Scientist: The target is the bacterial pyrroloquinoline quinone biosynthesis peptide chaperone PqqD.

Target sequence: MTTPHATPQAIPRLRRGVRCAYDRTRDTDVVLFPEGVLLLNPTASAVLDACDGATSIAAITHTLATEFHGVQATDILDLLTRLAARRVVDLD

Starting minibinder sequence: SEEEEEEEALRELRAAAILEELREEYERKGLDFDALVDRLRRKARRYGISYDEMAQRELRVMKMSPEEYAERERLAREAAEAEGIPFEAFSQ

The predicted pose of the binder on its target:
Amino acid sequence: MTTPHATPQAIPRLRRGVRCAYDRTRDTDVVLFPEGVLLLNPTASAVLDACDGATSIAAITHTLATEFHGVQATDILDLLTRLAARRVVDLD
Amino acid sequence: SEEEEEEEALRELRAAAILEELREEYERKGLDFDALVDRLRRKARRYGISYDEMAQRELRVMKMSPEEYAERERLAREAAEAEGIPFEAFSQ
Repeated sequence: MTTPHATPQAIPRLRRGVRCAYDRTRDTDVVLFPEGVLLLNPTASAVLDACDGATSIAAITHTLATEFHGVQATDILDLLTRLAARRVVDLD
Repeated sequence: SEEEEEEEALRELRAAAILEELREEYERKGLDFDALVDRLRRKARRYGISYDEMAQRELRVMKMSPEEYAERERLAREAAEAEGIPFEAFSQ
């Protein structure tokens, strides 16, 4: 079995047991999941916020390009592939 | 209770004032304010914090200069590395 790679047609969602919070000490968004802890910058956090199980990666990319400079589809695909590998998101 | 109702009303007033300032900034920049509101509501639910606190955080980020934003991200990444915690980001 292989870890799924993100494609523009995939519809990401948070896996079960994943919780999001804000870490005031580090002033950074935090994701808590069974395997550990992950910190996110605002752009990565915005991608995760859009992972609602109803929006394709292509649509997420389009929306975020209107909110952030320098958004590239490949960056979002790479991020979501890494998050899936960490068992933070599901790409089905 | 009257105390709970008063506290909720104050939170609603704070949220309305913050959202109005965010609306003005988004309109000035030509950005989609309705999309922002949807994202903040989803994020507040995911994070389990009040909508007014989420709006305050968004306004703080929006008011940062590009230089302030870059410095803050650098410090957050350094703190994560010092603790051995993964930091996910895109756009450099």

Colleague: All structures and binding effects here are computational predictions, not experimental measurements.

Scientist: Should I worry that F87Y might wreck binding?

Colleague: No, it is predicted to enhance it. Either ring at this binder loop position lies against target L39, L40 and N41, so the added hydroxyl has no obvious role. New contacts elsewhere may contribute: binder R72 with target P42, and binder I85 with target L38. This design becomes the parent sequence.

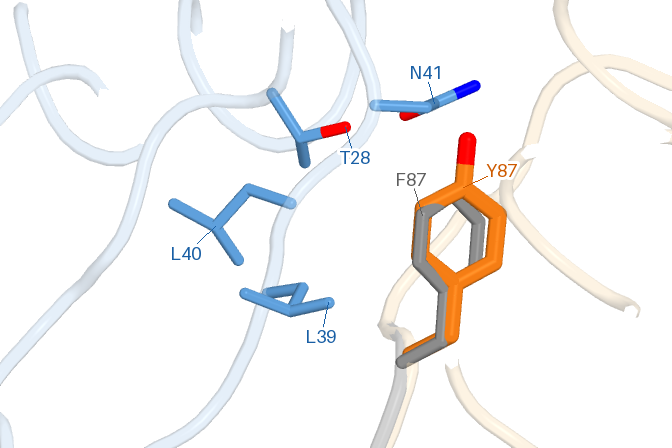
F87Y beside target L39, L40 and N41, with the old side chain gray, the new one orange and target residues blue. Dashes in these pictures mark polar contacts in a single prediction; the description keeps to bonds found in a majority of the models.

Scientist: Rate L31K/Y87I: helps, hurts, or neutral?

Colleague: It hurts predicted binding. In the binder's loops, L31 rests against target T66 and E67, whereas lysine only grazes E67, and I87 keeps target L39 but loses L40 and N41. Either loss of packing could be responsible. The parent sequence stays.

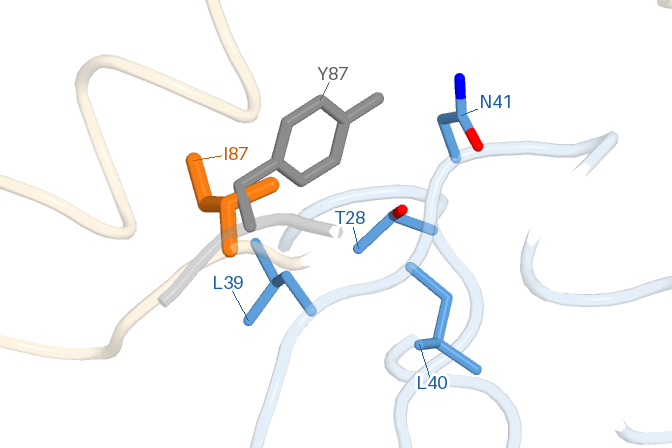
Y87I beside target T28, L39, L40 and N41.

Scientist: Does R72Q favour or disfavour binding?

Colleague: Neither, as modelled. R72, in binder helix 4, forms a salt bridge and a hydrogen bond with target D27 and touches P42. Glutamine hardly reaches D27, so those interactions seem dispensable, or a new salt bridge from binder R46 to target D49 compensates. R72 stays.

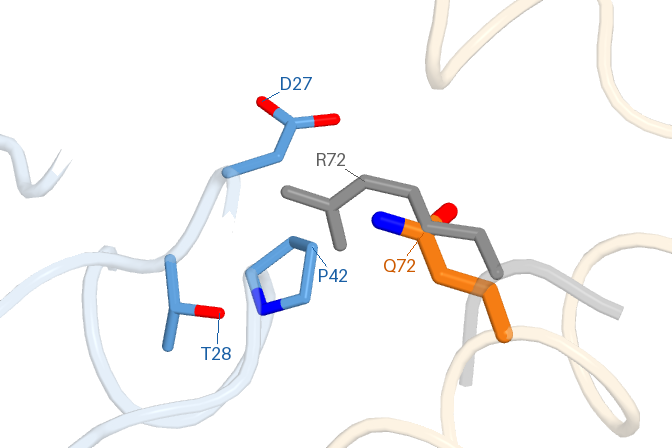
R72Q beside target D27, T28 and P42.

Scientist: What would you expect from A80L?

Colleague: Expect weaker binding. A80, also in binder helix 4, just brushes target L39, while leucine presses against R26 and L39. The bulk may shift the helix, since binder E73 loses its hydrogen bond to target N41 and binder R72 leaves target P42. The mutation is dropped.

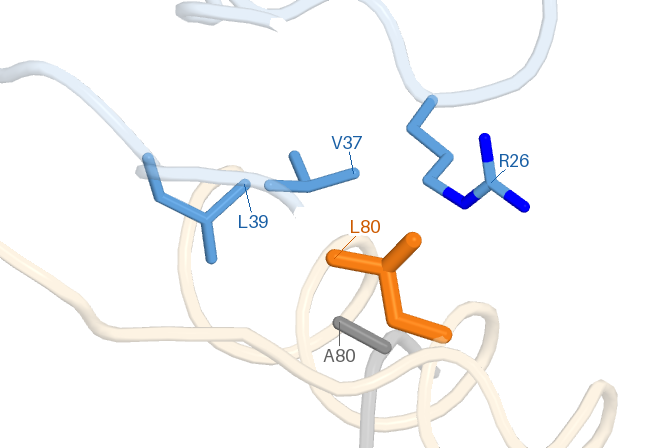
A80L near target R26, V37 and L39, with the old binder laid onto the new pose.

Scientist: Would R39K/Y87I bind better or worse than the parent sequence?

Colleague: Far worse, by prediction, so neither is kept. R39, in binder helix 2, forms a salt bridge with target E67 and lies against A46, D49 and F68. Lysine preserves its charge but not its guanidinium group, and the ring at binder position 87 goes too. The binder cannot be placed reliably, so the new contacts are unknown.

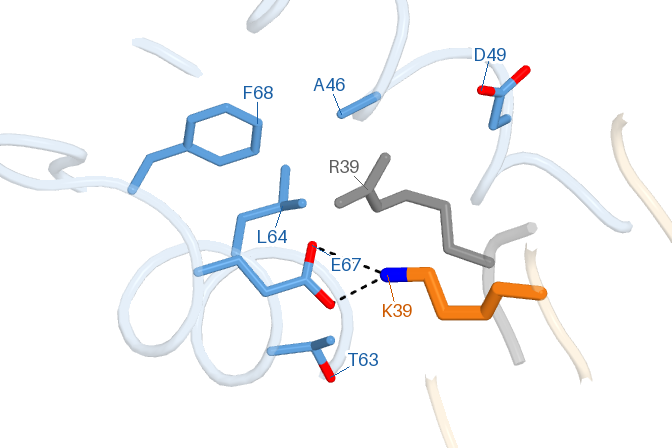
R39K among target A46, D49, E67 and F68.

Scientist: Can you tell me whether binding gets worse or better with R39I?

Colleague: Far worse, the prediction says, again without a dependable bound structure. This isolates binder R39. A short, branched hydrocarbon cannot pair with target E67 and probably suits the neighbouring D49 poorly. The arginine stays.

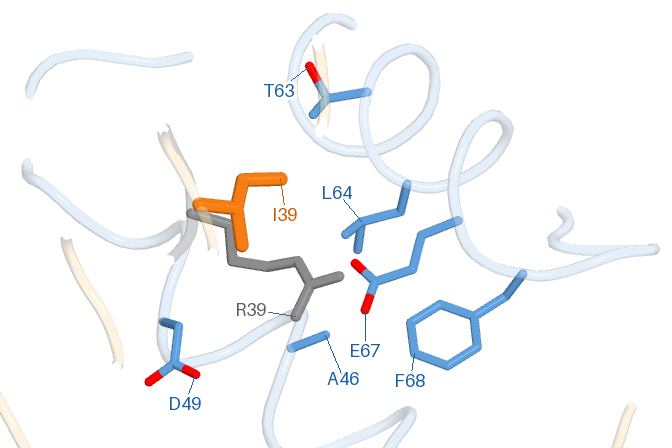
R39I among target A46, D49, E67 and F68.

Scientist: I'm worried R39W/R46S/S91N might damage binding. Should I be?

Colleague: Yes, binding is predicted to worsen greatly, and the design is discarded. Besides R39, the binder loses R46, which touches target L14 and C20 and hydrogen-bonds to the backbone of L48 and C51. Binder S91 only skims target T43. No trustworthy arrangement emerges, and losing R39 could be enough to explain that.

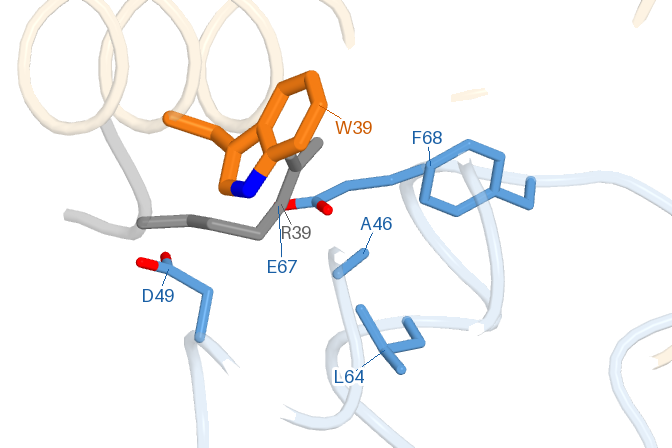
R39W among target A46, D49, E67 and F68.

Scientist: Does F90Y help, hurt, or come out neutral?

Colleague: Neutral, as computed. Binder loop residue F90 nestles among target T43, A44, V47, D75, I76 and L79. Tyrosine gives up V47 and L79 but gains hydrogen bonds to target N41 and the Q72 backbone, plausibly an even trade. The parent sequence is unchanged.

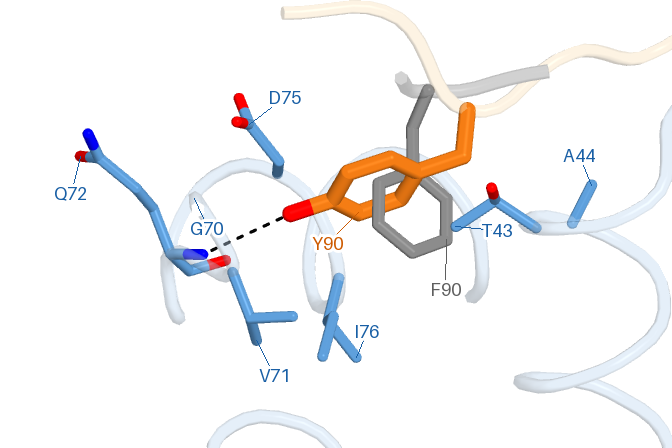
F90Y among target T43, A44, Q72, D75 and I76.

Scientist: Comment on whether R57W/E88N favours or disfavours binding.

Colleague: It strongly disfavours predicted binding. R57, in binder helix 3, lies against target Y22 and pairs with D29. Binder loop residue E88 forms salt bridges with target R82 and R86, and backbone hydrogen bonds with L39 and N41. Both mutations remove a complementary charge, but the complex is too uncertain to apportion blame. Neither is kept.

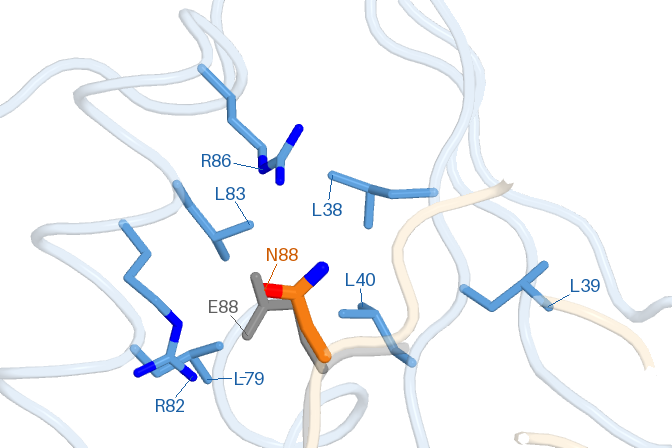
E88N among target L38, L39, L79, R82 and R86.

Scientist: What should I expect if the binder carries Y87Q?

Colleague: Expect much weaker binding, with no reliable placement on the target. Flexible, polar glutamine probably cannot replace the broad ring covering target L39, L40 and N41. Tyrosine stays.

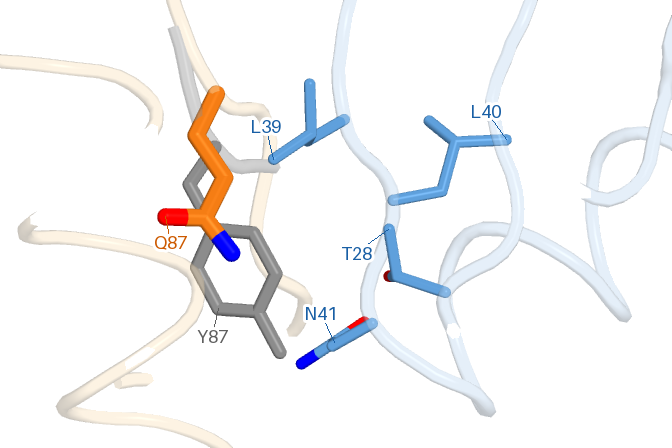
Y87Q beside target T28, L39, L40 and N41.

Scientist: Would F90A bind better or worse than the parent sequence?

Colleague: Better, according to the prediction. Of the ring's target neighbours, alanine keeps only T43, while binder R46 gains a salt bridge with target D49. The local contacts don't explain the improvement. F90A joins the parent sequence.

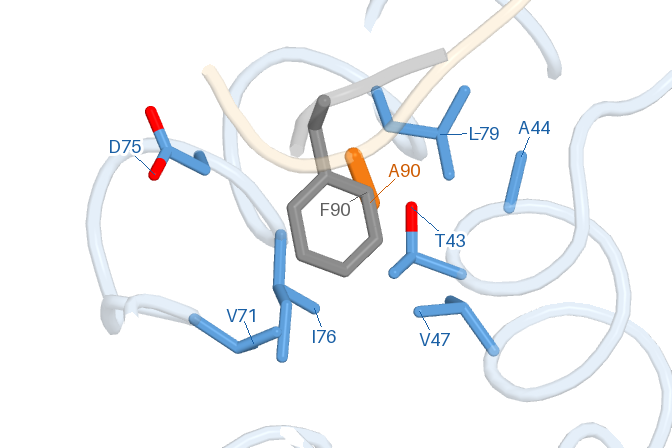
F90A among target T43, A44, V47, I76 and L79.

Scientist: Does binding get worse or better with K29R/A90F?

Colleague: Worse, as modelled. K29, in binder helix 1, has no lasting target contact, and arginine merely grazes target H69. The restored ring regains its packing, but hydrogen bonds from binder Y69 to target N41 and from binder A89 to target R82 disappear. This design cannot separate the mutations, and both are dropped.

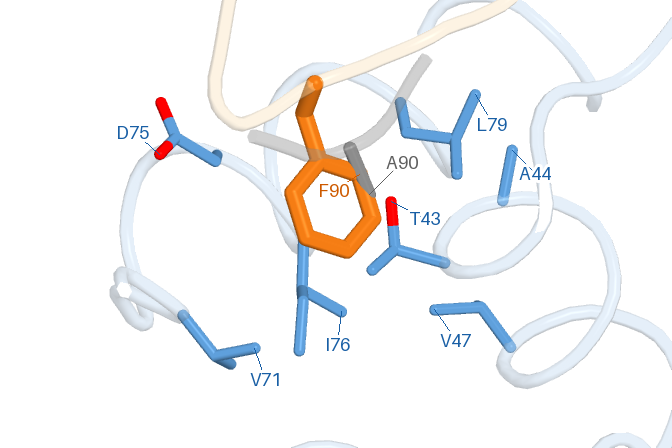
A90F among target T43, V47, V71, I76 and L79.

Scientist: Should I be concerned about V61I/A90F?

Colleague: No, predicted binding is about the same. Position 61, in binder helix 3, touches target P42 with either side chain. Binder F90 adds packing against target A44, V47, D75 and L79, while binder Y69 again loses its hydrogen bond, perhaps an offset. The parent sequence stands.

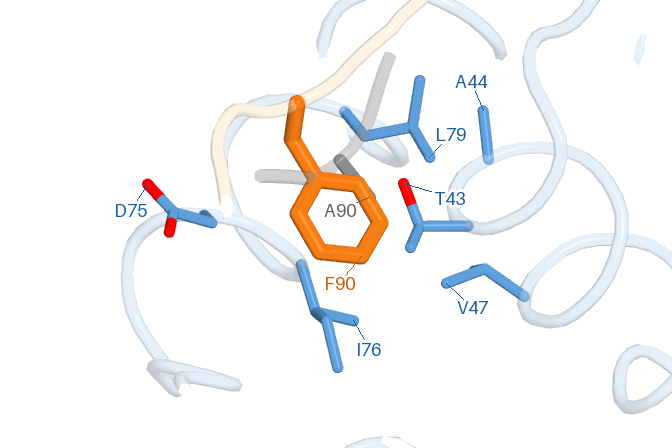
A90F among target T43, A44, V47, D75 and L79.

Scientist: How would you rate L31Q/R57I/E73Q?

Colleague: It hurts badly in the prediction. Binder Q31 is marginal at the interface. Binder I57 keeps target Y22 but cannot pair with D29, and binder Q73 trades the hydrogen bond to target N41 for contact with P42. Binder K43 also loses its bonds to target D29 and S45. The polar network probably matters, though no mutation is isolated. None is kept.

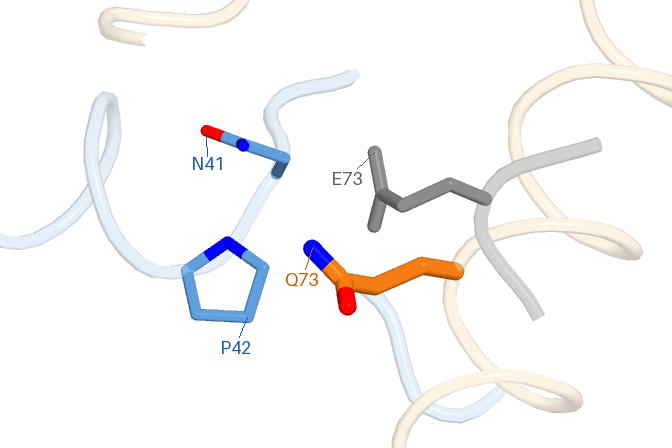
E73Q beside target N41 and P42.

Scientist: Is Y47T/R60K favourable or unfavourable?

Colleague: Favourable, as computed. In binder helix 2, T47 keeps target C20 and A21 but gives up Y22, D29 and a hydrogen bond to S45. In helix 3, K60 keeps the salt bridge to target D27 but loses a hydrogen bond to Y22. Binder R39 and R42 gain contacts with target D49, so helix 2 may settle differently. Both mutations enter the parent sequence, their separate effects unknown.

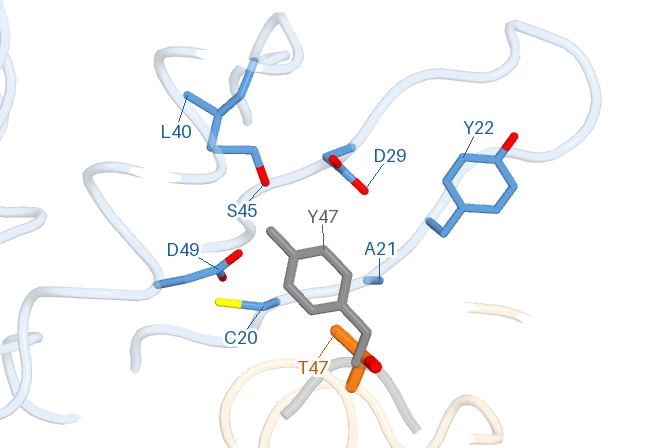
Y47T among target C20, A21, Y22, D29 and S45.

Scientist: What would you expect with Q56F/E58S/A90F?

Colleague: Expect stronger binding. Positions 56 and 58, in binder helix 3, make no persistent target contact before or after, so any effect is presumably indirect. Binder F90 refills the patch around target V47, I76 and L79. Elsewhere, binder K29 gains a backbone hydrogen bond to target H69, and binder L31 meets target F68 and H69. No single mutation can take the credit, and all are carried forward.

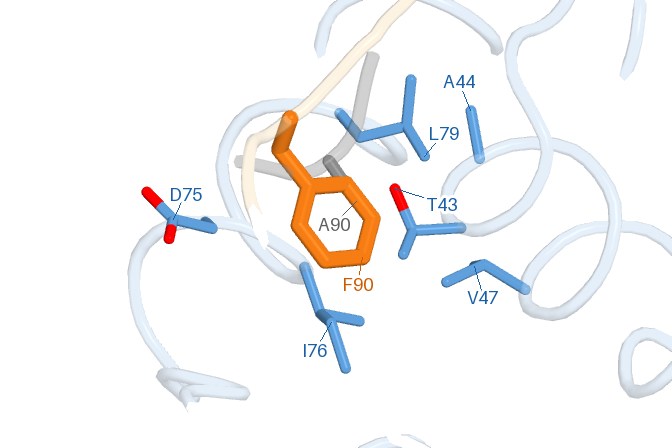
A90F among target T43, A44, V47, I76 and L79.

Scientist: Would K29R alone bind better or worse than the parent sequence?

Colleague: Worse, by prediction. The hydrogen bond to target H69 fades to a glancing contact, and binder L31 leaves target F68. That bond uses the binder's backbone, so arginine may be disturbing how this segment sits. It may also have hurt the earlier K29R/A90F design. Lysine stays.

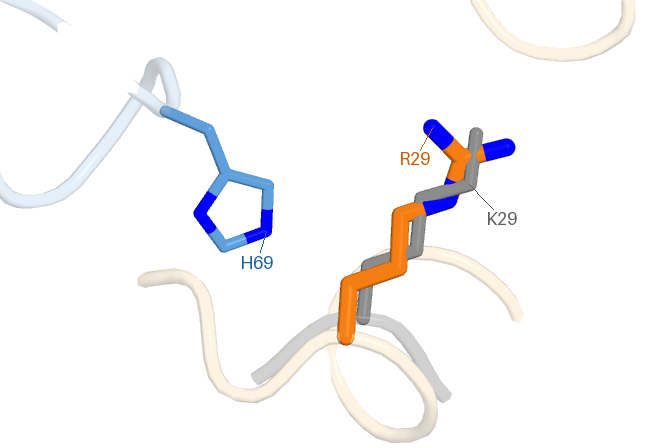
K29R beside target H69.

Scientist: Which design is best overall?

Colleague: The one carrying Y47T/Q56F/E58S/R60K/F87Y, with position 90 back to phenylalanine. It is predicted to bind far better than the start, with a confidently modelled interface.

Final sequence: SEEEEEEEALRELRAAAILEELREEYERKGLDFDALVDRLRRKARRTGISYDEMAFRSLKVMKMSPEEYAERERLAREAAEAEGIPYEAFSQ

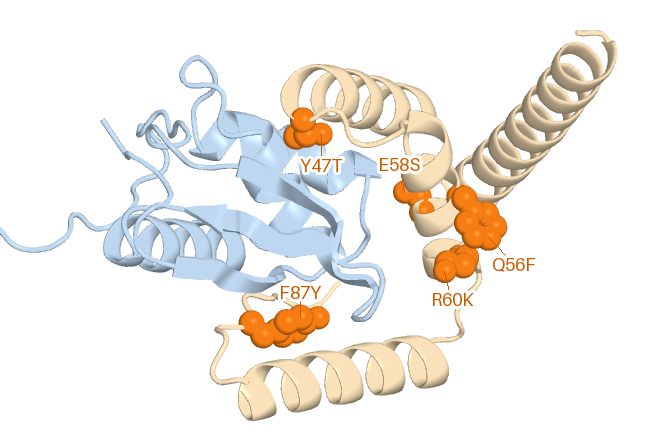
The whole final complex, with the target pale blue, the binder pale orange and side chains that differ from the start as orange spheres.

Scientist: What does this target want from a binder?

Colleague: The predictions favour positive side chains on binder helix 2, with R39, K43 and R46 facing the acidic patch of target D29, D49 and E67. They also favour a binder loop whose P86 and E88 pair with the backbone of target L39 and N41, with an aromatic ring at binder position 87, preferably tyrosine. Single mutations support R39 and Y87 directly. The case for binder E88 near target R82 and R86, and for binder R57 and E73, rests on combined mutations.

Binder position 90 is permissive, and threonine at 47 with lysine at 60 is favoured as a pair. The predictions argue against replacing binder R39, losing the ring at 87, or putting leucine at 80 or arginine at 29. Extra contact alone does not reliably improve predicted binding.